# Side-chain edits in a nanobody against a Bacillota cation transporter

The target is a cation transporter from Bacillota, possibly a single domain of it. The site spans helices and adjoining loops, where glutamates and lysines border a hydrophobic patch.

Target sequence: MIKKFRLEGLDCANCASKIENAIRKVEIIDSVTVDFMAAKLVIEAEESEIEEAIEISKGIIKKLEPEIVVKKR

Starting nanobody sequence: QVQLVESGGGSAQPGGSLRLSCAVSGSVDSLYYAGWFRQAPGKQRELVARIGSILGTTNYADSVKGRFTISRDNGWNTVYLQSNSLKPEDSAVYYCNVQVFDLGRGDPENYWGQGTQVTVSS

Backbone model:
Amino acid sequence: MIKKFRLEGLDCANCASKIENAIRKVEIIDSVTVDFMAAKLVIEAEESEIEEAIEISKGIIKKLEPEIVVKKR
Amino acid sequence: QVQLVESGGGSAQPGGSLRLSCAVSGSVDSLYYAGWFRQAPGKQRELVARIGSILGTTNYADSVKGRFTISRDNGWNTVYLQSNSLKPEDSAVYYCNVQVFDLGRGDPENYWGQGTQVTVSS
Repeated sequence: MIKKFRLEGLDCANCASKIENAIRKVEIIDSVTVDFMAAKLVIEAEESEIEEAIEISKGIIKKLEPEIVVKKR
Repeated sequence: QVQLVESGGGSAQPGGSLRLSCAVSGSVDSLYYAGWFRQAPGKQRELVARIGSILGTTNYADSVKGRFTISRDNGWNTVYLQSNSLKPEDSAVYYCNVQVFDLGRGDPENYWGQGTQVTVSS
């Protein structure tokens, strides 16, 4: 299952890479993309685990770049 | 740093039960998952059960569904595996695992226990 979010306040390519690399290490995440140009987060995980994956990813973003706001499309 | 110590392993008869425990100690920041893996001789280590810390989402290997239950205490100081209706095929070394946020690295990191042997007689 794939879920997409907008990252408001994402204004640094290095910040995008840092977030993407950290989220990619979460055990249940099958794939992740943080697109700096589009300010977009894309998460793929199993349907049964996708909600846990989303909440963990939001937590990682809060720790790394606390000013970023994660929004649904 | 996180340390994990498993206990509760041993011998059981077919159809019996064992309760495995994993004591989690050290400085834990943002625990994401706790789980149990197992490895039998000549086989690869396989996931047995995993539980997420935020929503409590569980995942079980097909071979143990309905027989094993993963749980933990409220503080995540101990993670449990209740292993019921044991079969000879369940014989393996069982490892506790957690994934936490490593503040020094700025990303998730895995920790493993030393393992506890489970032997189910045939």

All structures and changes in binding reported here are predicted, not measured. Numbering is sequential along each chain, not by an antibody scheme. Each variant is built from and compared with the reference, the best design so far, initially the starting nanobody.

## 1. Position 33

The edit puts threonine in place of Tyr33, a CDR1 residue lying against target Ile28, Glu52 and Ile56. The variant is predicted to bind better and becomes the reference. Thr33 only grazes the isoleucines, while binder Asn59 and Gln99 gain packing against target Glu49 and Val26, respectively. A smaller side chain may let the surrounding loops settle closer.

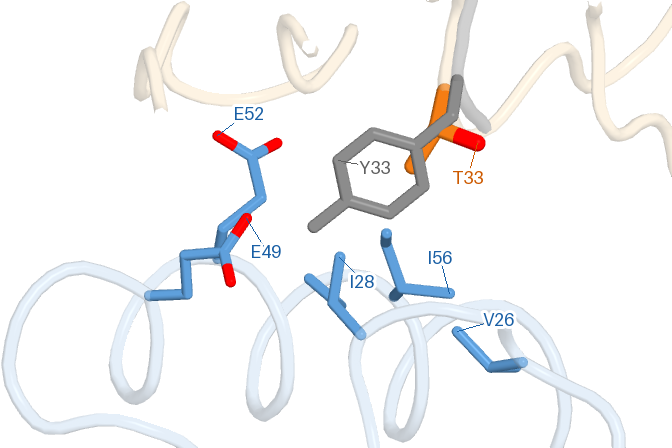
Threonine (orange) replaces Tyr33 (gray), with target Val26, Ile28, Glu49, Glu52 and Ile56 in blue. In every panel, a dashed line is a polar contact in that particular model; a bond that most other predictions lack is treated as absent in the text.

## 2. Positions 57, 101 and 105

This variant has lysine in place of Thr57, leucine in place of Phe101 and alanine in place of Arg105. In CDR2, Thr57 hydrogen-bonds to target Glu52 and touches Glu49. In CDR3, Phe101 rests on target Ile60 and Lys63, and Arg105 lies near the like-charged Lys25. The predicted effect is a large reduction in binding, so the reference stands. No reliable pose emerges; losing the threonine hydroxyl or the aromatic ring could be responsible.

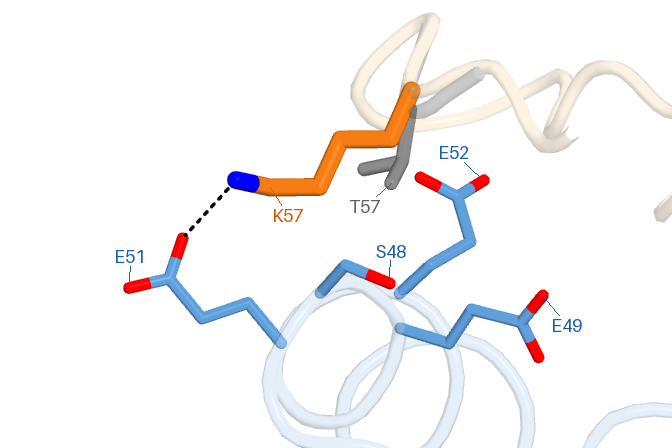
Lysine replaces Thr57, shown with target Ser48, Glu49, Glu51 and Glu52.

## 3. Position 54

Phenylalanine goes in place of CDR2 Ile54, which touches target Glu55 and Ile56 and makes a backbone hydrogen bond to Glu52. Engineered into the reference, the edit roughly preserves modelled binding and is not kept. Phe54 makes the same contacts, suggesting that either hydrophobic shape serves.

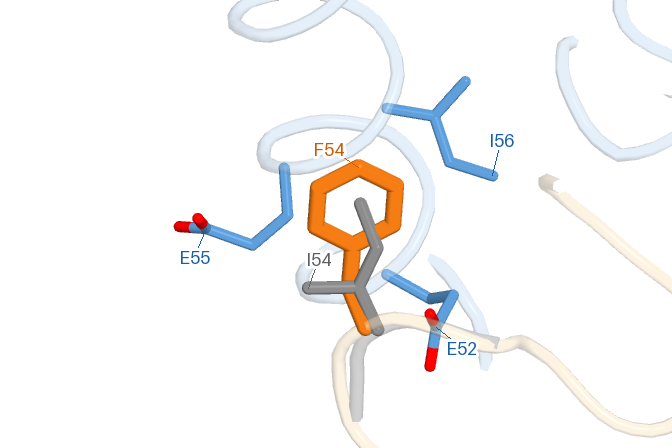
Phenylalanine replaces Ile54, shown with target Glu52, Glu55 and Ile56.

## 4. Position 30

The edit puts lysine in place of CDR1 Ser30, which hydrogen-bonds to target Lys63. The variant is predicted to bind worse and is discarded. Lys30 touches Lys63 without the hydrogen bond, and their positive charges probably repel.

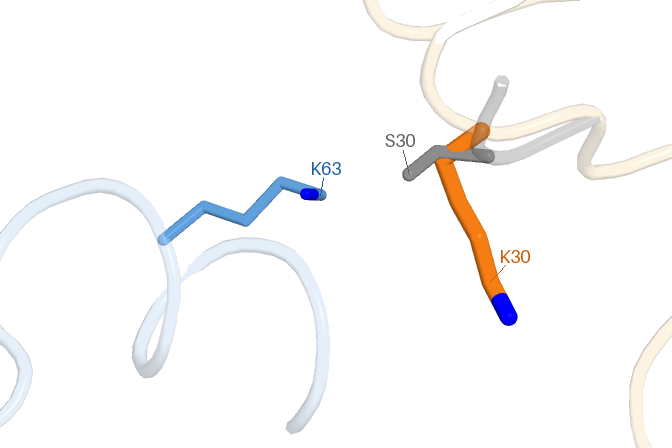
Lysine replaces Ser30, shown with target Lys63.

## 5. Positions 30 and 107

This variant has asparagine in place of Ser30, the partner of target Lys63, and glutamate in place of Asp107. In CDR3, Asp107 forms a salt bridge with target Lys25 and also touches Ala22. The computed effect is to improve binding, and both edits enter the reference. Asn30 keeps the hydrogen bond and adds packing against Lys63; Glu107 keeps the salt bridge but leaves Ala22. Longer side chains may meet these lysines more comfortably, although neither edit is tested alone.

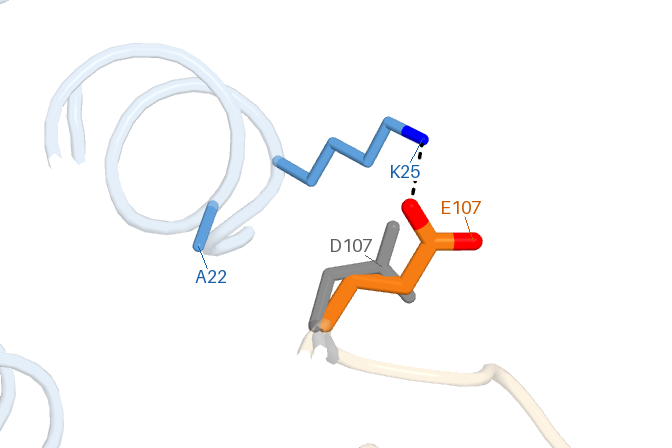
Glutamate replaces Asp107, shown with target Ala22 and Lys25.

## 6. Position 33

Glutamine goes in place of Thr33, which lightly brushes target Glu27, Ile28 and Ile56. The edit loosens predicted binding, so threonine stays. Gln33 presses more fully on the isoleucines, but binder Thr57 loses its packing against target Glu49. As with tyrosine, extra bulk here may hold neighbouring residues away from the target.

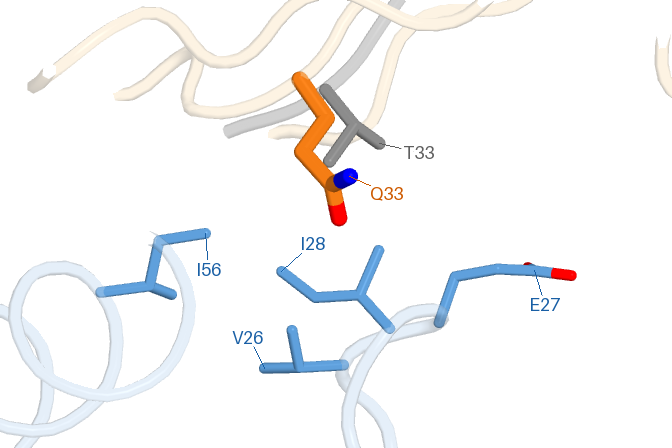
Glutamine replaces Thr33, shown with target Val26, Glu27, Ile28 and Ile56.

## 7. Positions 30, 55 and 108

The edits are arginine in place of Asn30, alanine in place of Leu55 and lysine in place of Pro108. Asn30 bonds to target Lys63, Leu55 in CDR2 lies across Glu51, Glu52 and Glu55, and Pro108 in CDR3 rests on Ala22 and Lys25. The variant is predicted to bind far worse and is dropped. Its pose is uncertain, but positive charges facing target lysines and the shortened side chain at 55 are all plausible causes.

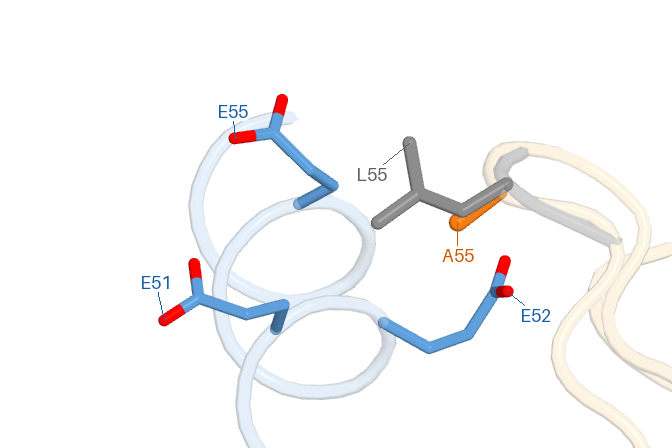
Alanine replaces Leu55, with the variant overlaid on the earlier pose beside target Glu51, Glu52 and Glu55.

## 8. Position 55

Tyrosine goes in place of Leu55, which covers target Glu51, Glu52 and Glu55. The modelled effect on binding is essentially nil, and leucine stays. Tyr55 keeps these contacts and the backbone hydrogen bond to Glu52, but binder Gly56 loses its bond to that glutamate and Thr57 its packing there. The ring appears to fit, with a small adjustment of the loop.

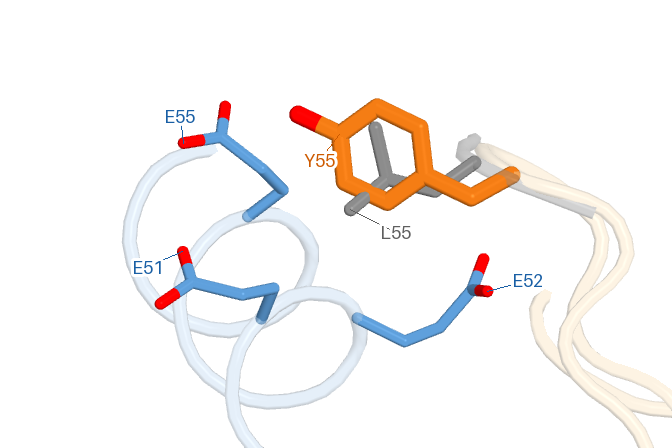
Tyrosine replaces Leu55, shown with target Glu51, Glu52 and Glu55.

## 9. Position 99

The edit puts lysine in place of CDR3 Gln99, which hydrogen-bonds to the backbone of target Lys25 and Glu27 and touches Val26. It greatly loosens predicted binding and is rejected. The model yields no dependable pose. An amide can both donate and accept hydrogen bonds, whereas lysine only donates and carries a charge, so it probably cannot match this stretch of backbone.

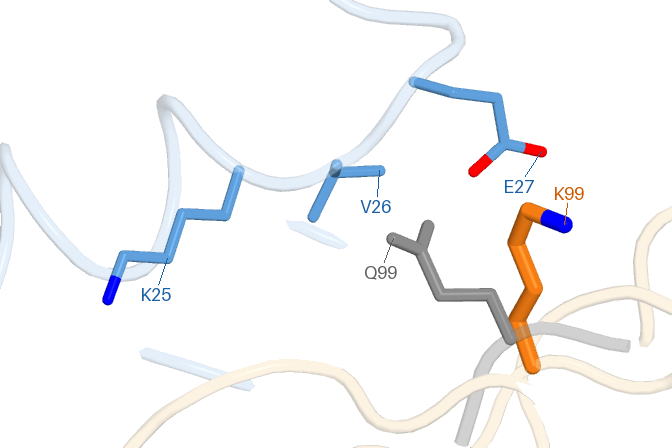
Lysine replaces Gln99, shown with target Lys25, Val26 and Glu27.

## 10. Positions 101, 103 and 108

This CDR3 variant has methionine in place of Phe101, threonine in place of Leu103 and asparagine in place of Pro108. Phe101 contacts target Ile60, Lys63 and Leu64; Leu103 contacts Lys63; Pro108 contacts Ala22 and Lys25. The variant is expected to bind far worse, and the reference stands. Met101 loses Lys63, Thr103 scarcely reaches it, and Asn108 loses Ala22. Binder Tyr32 gains target Val26, but Asn59 and Glu107 lose packing. A looser CDR3 fit may explain the result.

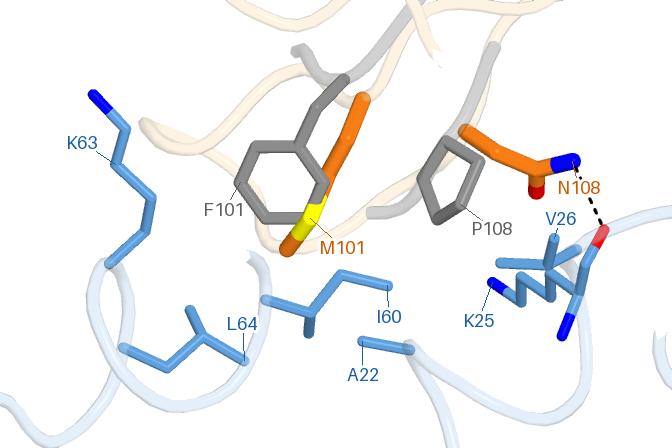
Methionine replaces Phe101 and asparagine replaces Pro108, shown with target Ala22, Lys25, Val26, Ile60, Lys63 and Leu64.

## 11. Positions 59, 106 and 107

The edits are leucine in place of Asn59, methionine in place of Gly106 and leucine in place of Glu107. Asn59 in CDR2 hydrogen-bonds to target Glu49, Gly106 in CDR3 skims Ala22 and Leu64, and Glu107 pairs with Lys25. The computed effect on binding is negligible, and none is retained. Leu59 rests on Glu49, Met106 on Lys63 and Leu64, and Leu107 on Ala22 and Lys25, while binder Phe101 loses Leu64. New packing may offset the lost polar bonds.

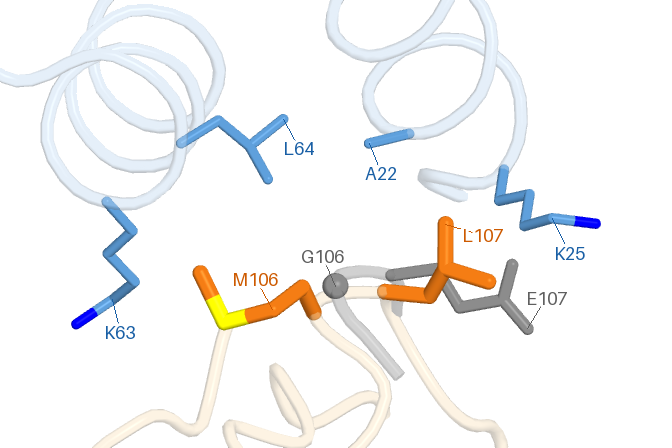
Leucine replaces Glu107 and methionine replaces Gly106, shown with target Ala22, Lys25, Lys63 and Leu64.

## 12. Position 50

Leucine goes in place of CDR2 Arg50, which forms salt bridges with target Glu27 and Glu49 and lies against Ile28. The edit weakens modelled binding, so arginine stays. Leu50 merely touches Glu27, probably leaving these carboxylates without a needed countercharge.

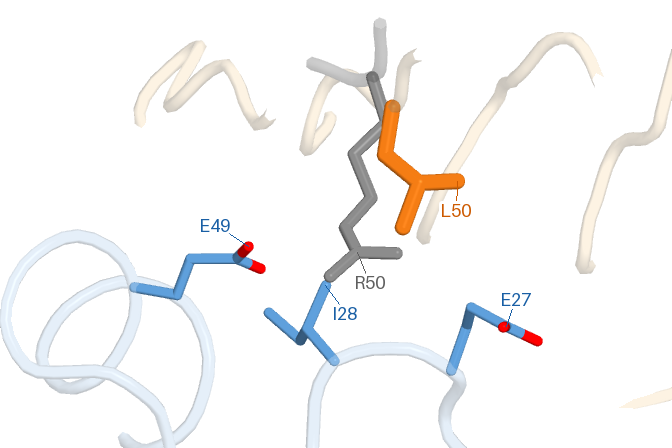
Leucine replaces Arg50, shown with target Glu27, Ile28 and Glu49.

## 13. Position 59

The edit puts lysine in place of Asn59, which touches and hydrogen-bonds to target Glu49. The variant is predicted to bind about as well and is not adopted. Lys59 still touches Glu49 but trades the hydrogen bond for a salt bridge with target Glu46, apparently an even exchange.

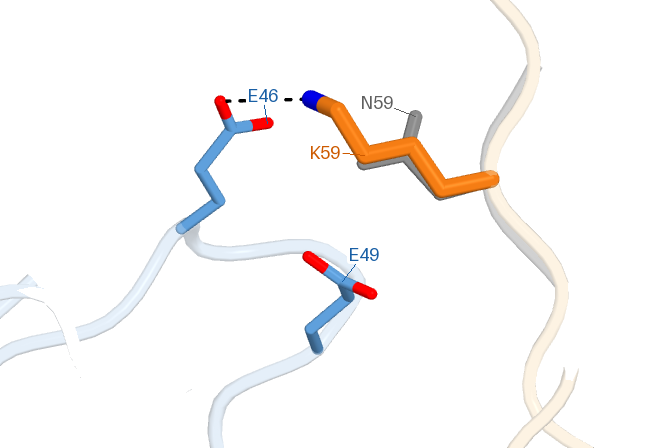
Lysine replaces Asn59, shown with target Glu46 and Glu49.

## 14. Positions 32, 55 and 108

This variant has isoleucine in place of Tyr32, phenylalanine in place of Leu55 and arginine in place of Pro108. Tyr32 in CDR1 lies on target Ile56 and Ile60, Leu55 on Glu51, Glu52 and Glu55, and Pro108 on Ala22 and Lys25. The predicted effect is a sharp reduction in binding, and the reference stands. No clear pose is found. Since position 55 tolerates tyrosine, likelier causes are arginine near Lys25, the lost proline or the β-branched shape of Ile32.

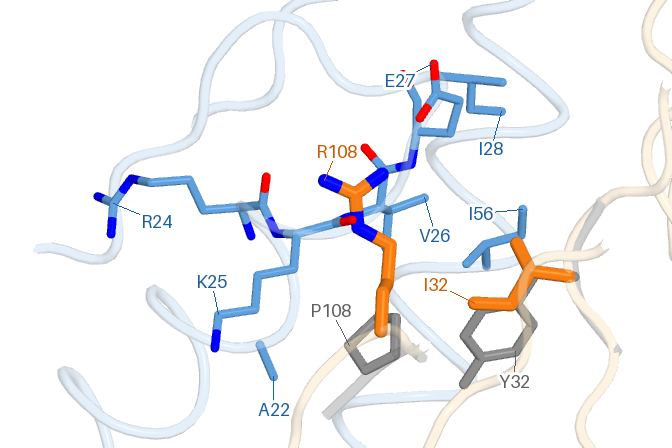
Arginine replaces Pro108 and isoleucine replaces Tyr32, with the variant overlaid on the earlier pose beside target Ala22, Arg24, Lys25, Val26, Glu27, Ile28 and Ile56.

## 15. Positions 32, 53 and 103

The edits are leucine in place of Tyr32, alanine in place of Ser53 and aspartate in place of Leu103. Tyr32 contacts target Ile56 and Ile60, Ser53 in CDR2 makes a backbone hydrogen bond to Glu52, and Leu103 touches Lys63. Together they greatly tighten predicted binding, and the variant becomes the reference. Asp103 forms a salt bridge with Lys63, and binder Arg50 gains a hydrogen bond to the backbone of target Glu27. Leu32 only brushes Val26, Ile56 and Ile60, and Ala53 hardly meets Glu52. Charge pairing and reduced bulk may both help, but their contributions cannot be separated.

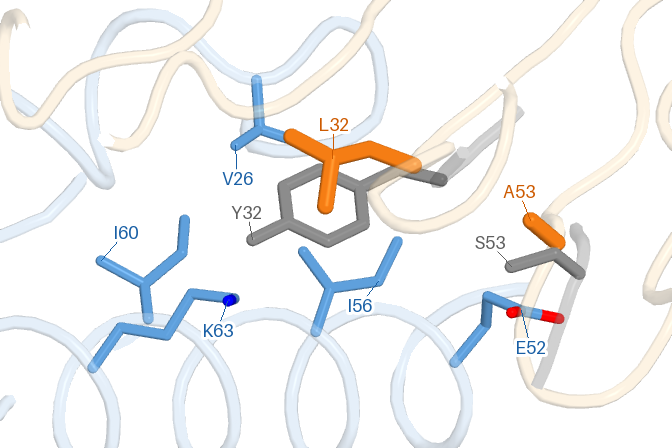
Leucine replaces Tyr32 and alanine replaces Ser53, shown with target Val26, Glu52, Ile56, Ile60 and Lys63.

## 16. Positions 50, 106 and 108

This variant has glycine in place of Arg50, arginine in place of Gly106 and glutamine in place of Pro108. Arg50 pairs with target Glu27 and Glu49, Gly106 skims Ala22 and Leu64, and Pro108 rests on Ala22 and Lys25. The variant is predicted to bind far worse and is discarded. Gly50 makes no lasting contact, Gln108 only glancing ones, and binder Gln99 and Glu107 lose packing. Arg106 hydrogen-bonds to the Leu64 backbone and Leu32 settles on Ile56, apparently too little to offset these losses.

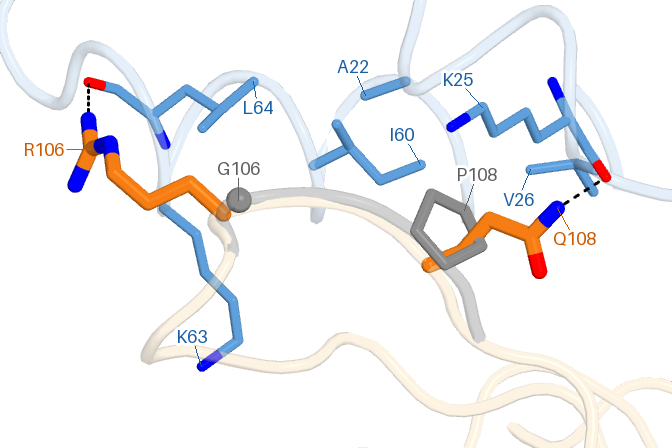
Glutamine replaces Pro108 and arginine replaces Gly106, shown with target Ala22, Lys25, Val26, Ile60, Lys63 and Leu64.

## Final design and target preferences

The best design is variant 15, carrying Asn30, Leu32, Thr33, Ala53, Asp103 and Glu107. It is predicted to bind far better than the starting nanobody, through a confidently modelled interface.

Final sequence: QVQLVESGGGSAQPGGSLRLSCAVSGSVDNLLTAGWFRQAPGKQRELVARIGAILGTTNYADSVKGRFTISRDNGWNTVYLQSNSLKPEDSAVYYCNVQVFDDGRGEPENYWGQGTQVTVSS

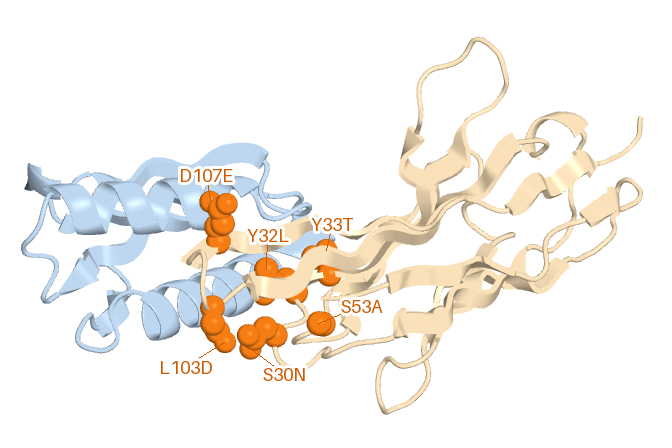
The final complex shows the target in pale blue, the binder in pale orange and side chains that differ from the start as orange spheres.

The predictions favor a binder that complements the target's charges locally. Arg50 pairs with target Glu27 and Glu49, while Asn30 and Asp103 meet Lys63 and Glu107 meets Lys25. The amide of Gln99 engages the backbone of target Lys25 and Glu27, and binder residues 54 to 57 hydrogen-bond around Glu52. Phe101 covers target Ile60, Lys63 and Leu64, and Pro108 rests on Ala22 and Lys25. Position 33 favors compact threonine, positions 54 and 55 accept aliphatic or aromatic side chains, and position 59 accepts asparagine or lysine.

The predictions disfavor bulk at 33, lysine at 30 or 99, and loss of Arg50. Thr57, Phe101 and Pro108 also seem best left alone, although they are only ever replaced alongside other edits.